Q: How does an antibody grip a site where exposed hydrocarbon and aromatic rings sit among charged groups? The target is a YolD-like family protein from Bacillus.

Target sequence: MLPEHVARLNPIIDEQQAEEFEAAIAYAMSVNKPLIFSIYESGVVNQLKGFTQYINYEKKMLHIKELSDDIHFVLLDDIVGVSYD

Starting antibody Fv: VH: QVQLVQSGAEVKKPGSSVKVSCKASGGIFNQLRISWVRQAPGQGLEWMGGIFPFFRLKNYAQKFQGRVTITADESTSTAYMELSSLRSEDTAVYYCARPDNNDDDQSSSNDNFGAIWGQGTTVTVSS VL: QSALTQPASVSASPGQSITISCTGTSSDDGDFDYLSWYQQHPGKAPKLLIFDYKHLASGVSHRFSGSKSGNTASLTISGLQAEDEADYYCSSFDEGLIEVFGTGTKVTVL

Predicted structure:
């Protein structure tokens, strides 16, 4: 059985990718536009579409509201993709 | 309740620099973009640049690249715009502005959008 | 340059309707989904009227409305009143975090 550091290390995004995601989040918040987030957690990438309503700076955590009004709390460091629409 | 209060009017000589401040009061400073827009006498609005304080992201209009510096100080909730190598055509009113997400309508995140503008700072460049 | 072009002036009598156009360049296909309209009275800061090309900002009269077709956005003021005499600007904000203001339109109430 392989060690579980197999376990689900977050993919490392480079500085340029991080800057691109931050710019997309900044733009979308400025124009009240939803984004599609790709979130890596425990070896799985899931997509979440929603509006960034608030950023907790100390926790580096986004509060993302889906179109269904459900609110998700997502660590910035877990985001591995951001796209429009 | 959120206000943007700008520093007072300035008279400057050509070739000098000016630094205008924009203090946010009554709200969260670092969540939303602060834009700088100027208006020369009898002229239209001209975007100069902006900053997202949380991400420290800055963008400048091409016309001002190399002459404008926009910064923010989160501890004082203040943004700054500095314009160097002033010319007479830089005589204008300088505004800061940001979006206003009205929290009074918590049931819909996309329907209650506004904007907050500072009162303007007159900069006169004359010899 | 990458400009939003507006008519320089528009005038009409009280109670009439006016429409102000805001046209992007032909080299800019112009996605106006996030276009804003601002009103500015002399000596005052601009005031947001419309965001997302058609949605009224908080506290703005329903006499203002916005629409778009192709690379042109339009602001309509119905039931024109004396206080509507002001300068009007469209504004766009793109994914590169660049803002552009239109050339501005002076509205005169006759």
């Amino acid at each position: 059985m392989l060690p579980e550091h197999v376990a689900r290390l977050n993919p490392i995004i480079d500085e340029q990718q991080a800057e691109e995601f931050e710019a997309a989040i900044a733009y979308a918040m400025s124009v009240n536009k939803p984004l599609i987030f790709s979130i890596y957690e425990s070896g799985v990438v899931n997509q979440l579409k929603g509006f960034t309503q608030y950023i907790n700076y100390e926790k580096k955590m986004l509060h993302i509201k889906e179109l269904s009004d459900d609110i998700h709390f997502v660590l910035l460091d877990d985001i591995v993709g951001v796209s429009y629409d | 309740q959120v206000q943007l209060v700008q520093s007072g009017a300035e008279v400057k000589k050509p070739g000098s620099s000016v630094k205008v401040s924009c203090k946010a009061s009554g709200g969260i400073f670092n969540q939303l973009r602060i834009s700088w827009v100027r208006q020369a006498p009898g002229q239209g609005l001209e975007w100069m640049g902006g900053i997202f304080p949380f991400f420290r992201l800055k963008n400048y209009a091409q016309k001002f690249q190399g002459r404008v510096t926009i910064t923010a100080d989160e501890s004082t909730s203040t943004a700054y715009m500095e314009l160097s190598s002033l010319r007479s055509e830089d005589t204008a009113v300088y505004y800061c502005a940001r979006p206003d997400n009205n929290d009074d309508d918590q049931s819909s995140s996309n329907d209650n959008f506004g904007a907050i503008w500072g009162q303007g700072t007159t900069v006169t460049v004359s010899s | 340059q990458s400009a939003l072009t507006q008519p320089a002036s528009v005038s009409a009598s009280p109670g009439q309707s006016i429409t102000i156009s805001c046209t992007g360049t032909s080299s800019d296909d112009g996605d106006f989904d996030y276009l804003s309209w601002y009103q500015q009275h002399p000596g005052k800061a601009p005031k947001l009227l419309i965001f997302d090309y058609k949605h009224l900002a908080s506290g703005v009269s329903h006499r203002f409305s916005g629409s778009k077709s192709g690379n042109t956005a339009s602001l309509t003021i119905s039931g024109l009143q004396a206080e509507d005499e002001a300068d009007y600007y469209c504004s766009s904000f793109d994914e590169g975090l660049i803002e552009v203001f239109g050339t501005g339109t002076k509205v005169t109430v006759l």

A: It has to cover the greasy patches without stranding polar groups away from water. The site spans a helix carrying A23, A26, Y27 and S30, and a strand carrying Y54 and I55. All structures and binding changes here are a model's predictions, not observations. Binder residues take H: or L: for heavy or light chain, target residues have no prefix, and numbering is sequential along each chain.

Q: In CDR-H2, H:F52 rests on A26, and H:F55 on E22, I25 and I55. Judge the H:F52->Y, H:F55->Y mutant: does predicted binding drop?

A: Yes, steeply, and no reliable pose emerges. Burying new hydroxyls against a mostly nonpolar patch may be costly, though neither mutation is isolated. The starting design remains the template, the best so far.

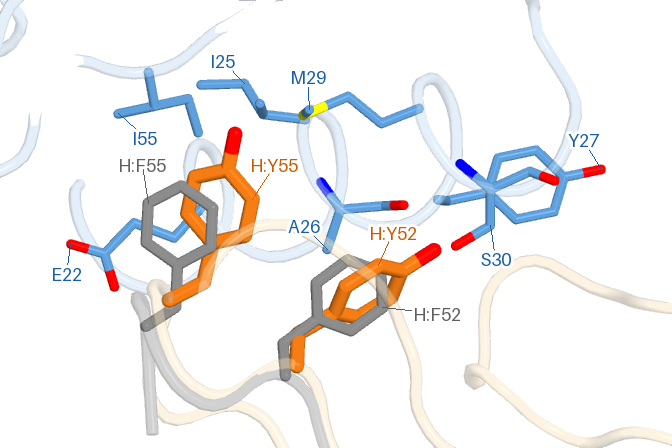
H:F52->Y and H:F55->Y overlaid on the earlier pose near E22, I25, A26 and I55, with old side chains gray, new ones orange and target residues blue. Throughout, dashed lines are the polar contacts of just the one model drawn; a bond that most other predictions lack is treated as absent in the text.

Q: L:Y34 in CDR-L1 contacts V31 and K33; L:E95 in CDR-L3 contacts Y27 and Y84. How would you characterise the impact of L:Y34->N with L:E95->L on the bound state?

A: Its predicted stability is essentially unaltered, so the template stays. L:N34 keeps V31, loses K33 and hydrogen-bonds to Y27, while L:F93 loses its own bond to Y27. L:L95 touches both tyrosines, suggesting that this contact needs no charge.

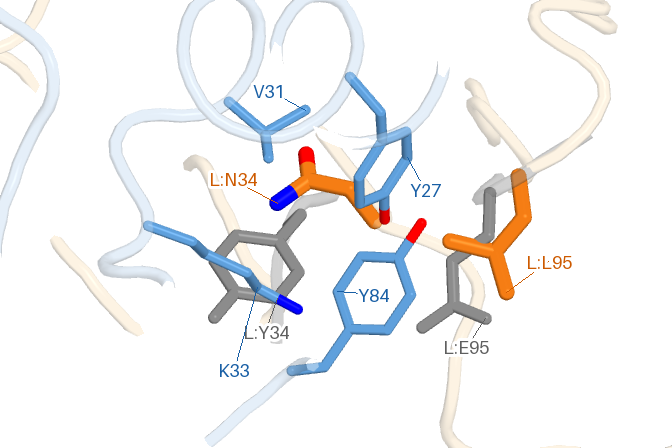
L:Y34->N and L:E95->L with Y27, V31, K33 and Y84.

Q: H:F52 lies on A26, and L:D52 in CDR-L2 grazes V31. By your best estimate, does H:F52->L with L:D52->T strengthen, weaken or preserve binding?

A: Weakens, by this estimate, and the pose is uncertain. Leucine may cover the small alanine less well than a flat ring does, but losing the aspartate could also matter. Neither is kept.

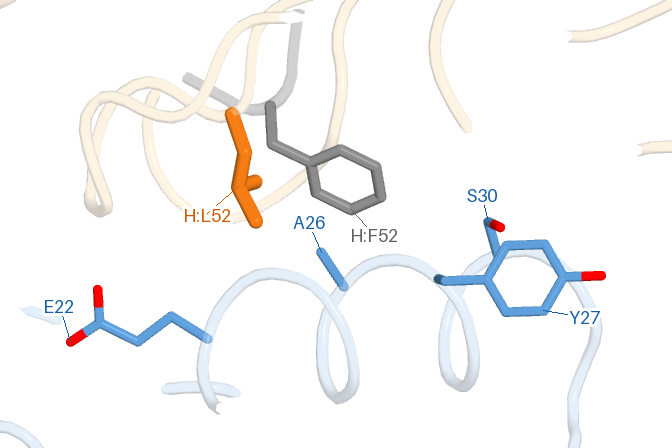
H:F52->L with E22, A26, Y27 and S30.

Q: H:N30 in CDR-H1 has no lasting contact, and H:F113 in CDR-H3 touches N32. Is the H:N30->F, H:F113->I mutant an improvement over the template?

A: No, it is predicted to be on par and is set aside. H:F30 makes a backbone-mediated hydrogen bond with Y57, and H:I113 still meets N32, apparently needing no ring. Gains elsewhere may be offset as H:Q31 loses its packing against I55 and L:F93 its bond to Y27.

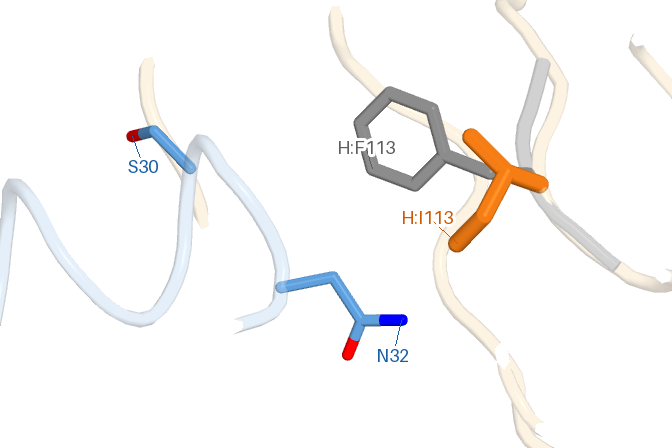
H:F113->I with S30 and N32.

Q: H:R56 in CDR-H2 makes no steady contact, and H:S107 in CDR-H3 only brushes K65 and D69. Is H:R56->G with H:S107->T expected to increase affinity?

A: No; no real change is expected. Neither new residue engages the target, so both positions seem peripheral. The template stands.

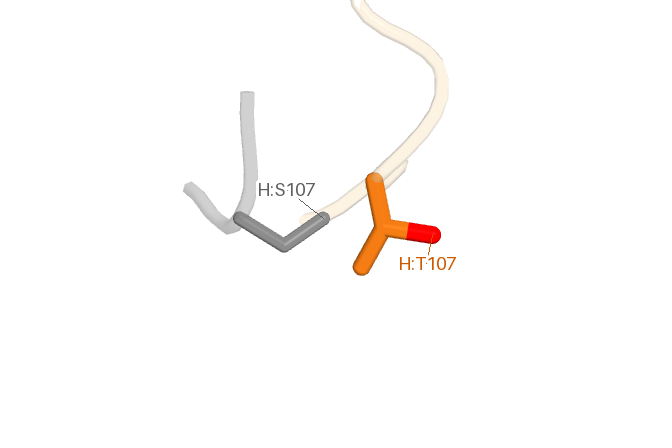
H:S107->T, with the old binder overlaid on the new pose and no target residue close enough to draw.

Q: H:F55 covers E22, I25 and I55, and nearby H:L57 touches E22 and A23. Judge H:F55->Y with H:L57->N: does predicted binding drop?

A: Yes, sharply, with no dependable pose, and the mutant is discarded. Both mutations add polarity to a hydrophobic contact. Tyrosine at H:55 features in two large losses, making it suspect, though it never appears alone.

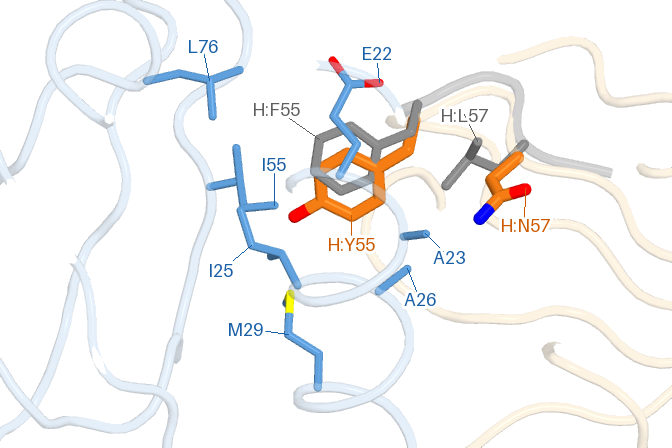
H:F55->Y and H:L57->N overlaid on the earlier pose near E22, A23, I25 and I55.

Q: H:F113 meets N32. L:F93 in CDR-L3 lies against Y27, S30 and V31, with a backbone-mediated hydrogen bond to Y27. How do H:F113->L and L:F93->L affect the bound state?

A: It is predicted to be stabilised, and this mutant becomes the template. H:L113 has no steady contact, L:L93 keeps only its packing against Y27, and L:L97 gains A26. Smaller side chains may let the loops settle against the helix, but the contacts alone do not explain the gain.

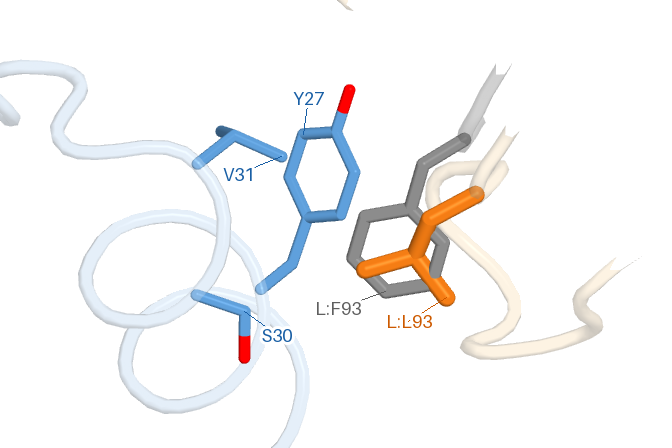
L:F93->L with Y27, S30 and V31.

Q: H:R33 in CDR-H1 skims S30, and L:D94 in CDR-L3 skims Y27. What is your estimate for binding with H:R33->Y and L:D94->E?

A: Preserved, by this estimate, and neither is retained. Both contacts remain marginal. L:D52 gains a salt bridge with K33, and L:L93 trades packing for a backbone-mediated bond to Y27, with no evident net benefit.

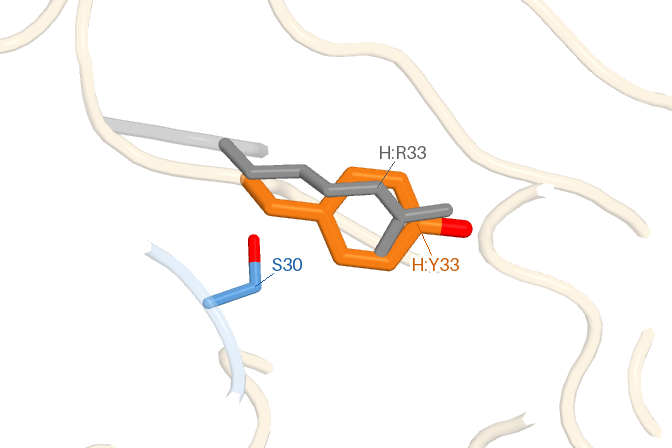
H:R33->Y with S30.

Q: H:Q31 in CDR-H1 touches Y54 and I55 and hydrogen-bonds to the I55 backbone. L:E95 starts out against Y27 and Y84. Does H:Q31->N with L:E95->P improve on the template?

A: Yes, a predicted improvement, and both carry forward. H:N31 keeps the bond and touches M29 and I55, while L:P95 rests on Y27. The shorter amide may bond with less flexibility to lose, and proline may stiffen its loop; their contributions cannot be separated.

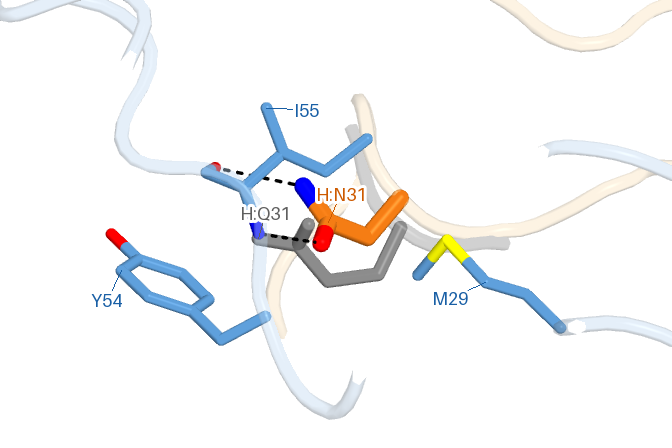
H:Q31->N with M29, Y54 and I55.

Q: H:F54 in CDR-H2 sits on I55 and Y57, and H:D103 in CDR-H3 grazes N32. Is H:F54->R with H:D103->K expected to increase affinity?

A: No; a large decrease is expected, so the template stays. H:R54 keeps both contacts and bonds to the I55 backbone, and H:K103 reaches N32. However, H:I28 loses Y54, H:F55 loses L76 while gaining A26, and H:L57 loses A23. A charge within this hydrophobic cluster plausibly costs more than a hydrogen bond repays, though the lysine may contribute.

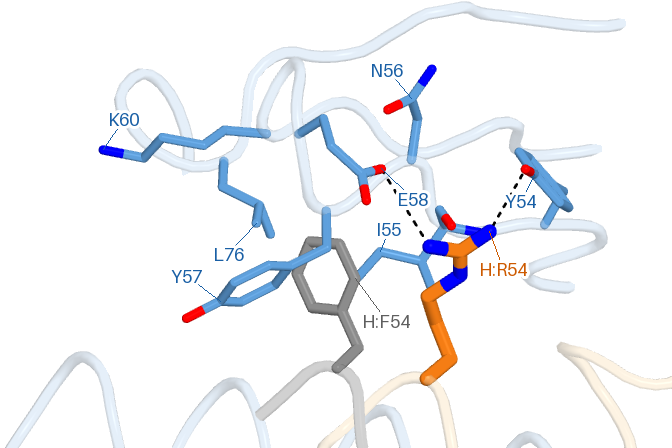
H:F54->R with Y54, I55, Y57, K60 and L76.

Q: H:N31 contacts M29 and bonds to the I55 backbone; H:Q106 in CDR-H3 brushes Q53. Judge H:N31->V with H:Q106->M: does predicted binding drop?

A: Yes, it drops, and both are left behind. H:V31 touches M29, Y54 and I55, but its side chain cannot hydrogen-bond. Since H:M106 only grazes K65, the missing bond is the likelier cause.

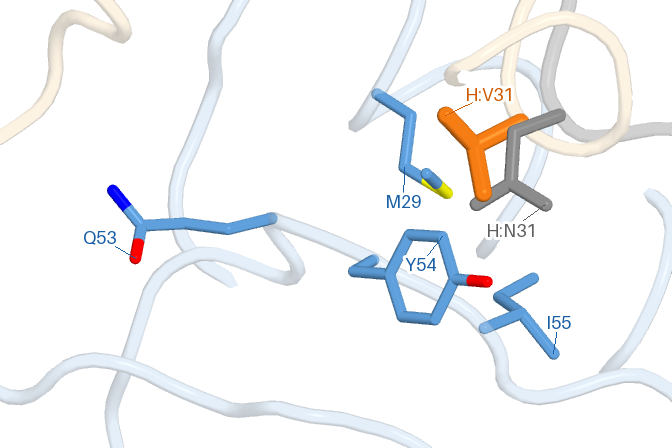
H:N31->V with M29, Q53, Y54 and I55.

Q: H:L57 lies against E22 and A23, and H:D103 is just within reach of N32. What do H:L57->F and H:D103->N do to the bound state?

A: It is predicted to be destabilised, leaving the template unchanged. H:F57 keeps A23 but loses E22, while H:N103 stays marginal. The ring may fit poorly here, although both unfavorable mutants at H:103 also remove a negative charge.

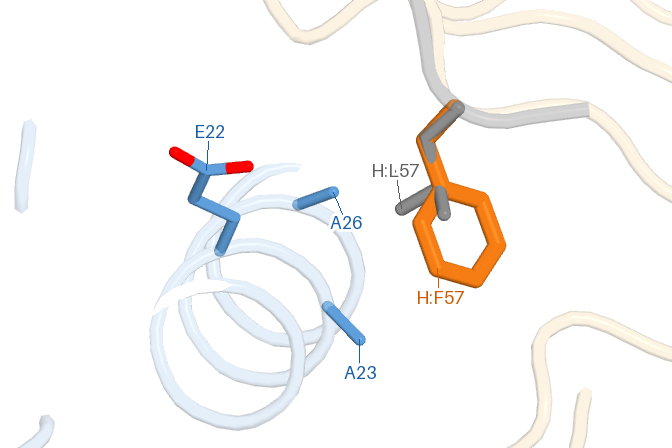
H:L57->F with E22, A23 and A26.

Q: In CDR-H3, H:P99 has no stable contact and H:D100 grazes S30. Would you estimate that H:P99->W with H:D100->G strengthens, weakens or preserves binding?

A: Strengthens, by this estimate, giving a new template. H:W99 covers S30 and V31, H:G100 forms a backbone-to-backbone hydrogen bond with S30, and H:R33 now rests against S30 too. The indole supplies a broad surface, and glycine probably lets the loop approach closely, so they may work together.

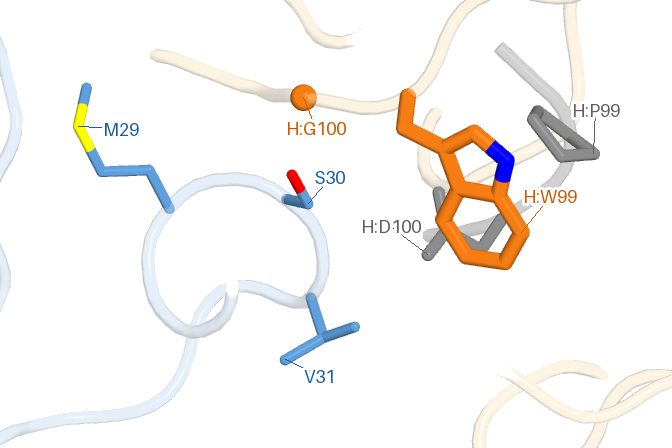
H:P99->W and H:D100->G near M29, S30 and V31, with the old binder overlaid on the new pose.

Q: In this template, H:L113 touches V31 and N32, and L:P95 touches Y27 and Y84. Is H:L113->Q with L:P95->T an improvement?

A: Yes, a predicted improvement, and both are adopted. H:Q113 keeps only N32, and L:T95 keeps both tyrosines. An amide may suit the polar N32, but no new bond appears, and the contacts leave the gain unexplained.

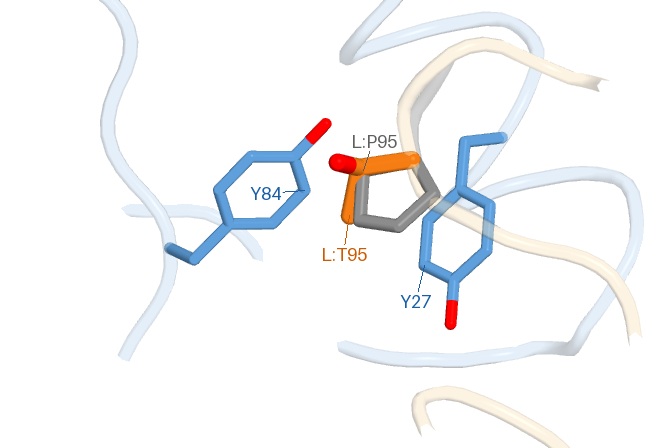
L:P95->T with Y27 and Y84.

Q: H:G100 bonds to the S30 backbone, and L:Y34 lies on V31 and K33. Is H:G100->S with L:Y34->Q expected to increase affinity?

A: No; a decrease is expected, and the template stays. H:S100 loses the bond, and H:W99 loses V31. L:Q34 keeps V31, gives up K33 and bonds with Y27, much as asparagine did in a neutral mutant. That points tentatively to serine disturbing the close approach of CDR-H3.

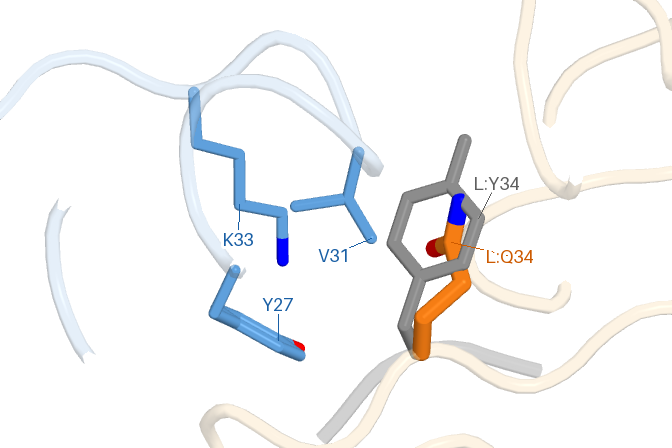
L:Y34->Q with Y27, V31 and K33.

Q: Which design comes out best overall?

A: The template carrying H:Q31->N, H:P99->W, H:D100->G, H:F113->Q, L:F93->L and L:E95->T. It has a confidently modelled interface and is predicted to bind far better than the start.

Final sequence: VH: QVQLVQSGAEVKKPGSSVKVSCKASGGIFNNLRISWVRQAPGQGLEWMGGIFPFFRLKNYAQKFQGRVTITADESTSTAYMELSSLRSEDTAVYYCARWGNNDDDQSSSNDNQGAIWGQGTTVTVSS VL: QSALTQPASVSASPGQSITISCTGTSSDDGDFDYLSWYQQHPGKAPKLLIFDYKHLASGVSHRFSGSKSGNTASLTISGLQAEDEADYYCSSLDTGLIEVFGTGTKVTVL

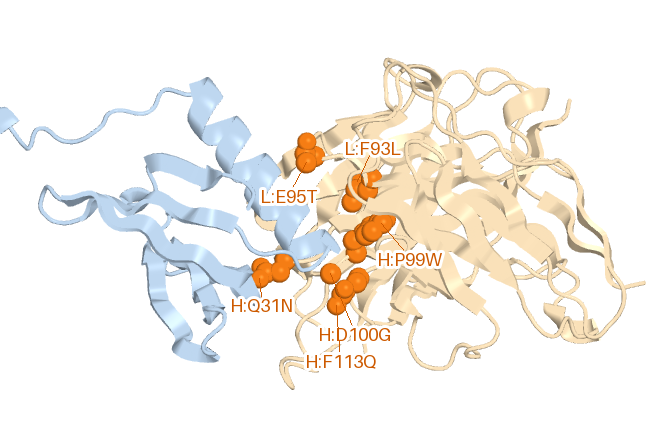
The whole final complex, with the target pale blue, the binder pale orange and side chains that differ from the start as orange spheres.

Q: What does this target want from a binder?

A: The predictions favor a hydrophobic CDR-H2, with phenylalanines at H:52, H:54 and H:55 covering I25, A26, I55, Y57 and L76, and leucine at H:57 against A23. Beside it, they favor a short amide at H:31 bonding to the I55 backbone, with H:I28 on Y54. At the helix end, the preferred pair is H:W99 over S30 and V31 and H:G100 bonding to S30.

Around Y27, the favored design uses modest side chains: L:L93, L:T95 and L:L97. L:Y34 covers V31 and K33, L:D52 pairs with K33, and H:Q113 meets N32. Positions L:95 and H:113 accept varied chemistry.

The predictions argue against adding hydroxyls or charge to the CDR-H2 cluster, removing the hydrogen bond at H:31, or replacing the glycine at H:100. Because the mutations come in pairs, each of these preferences remains an inference.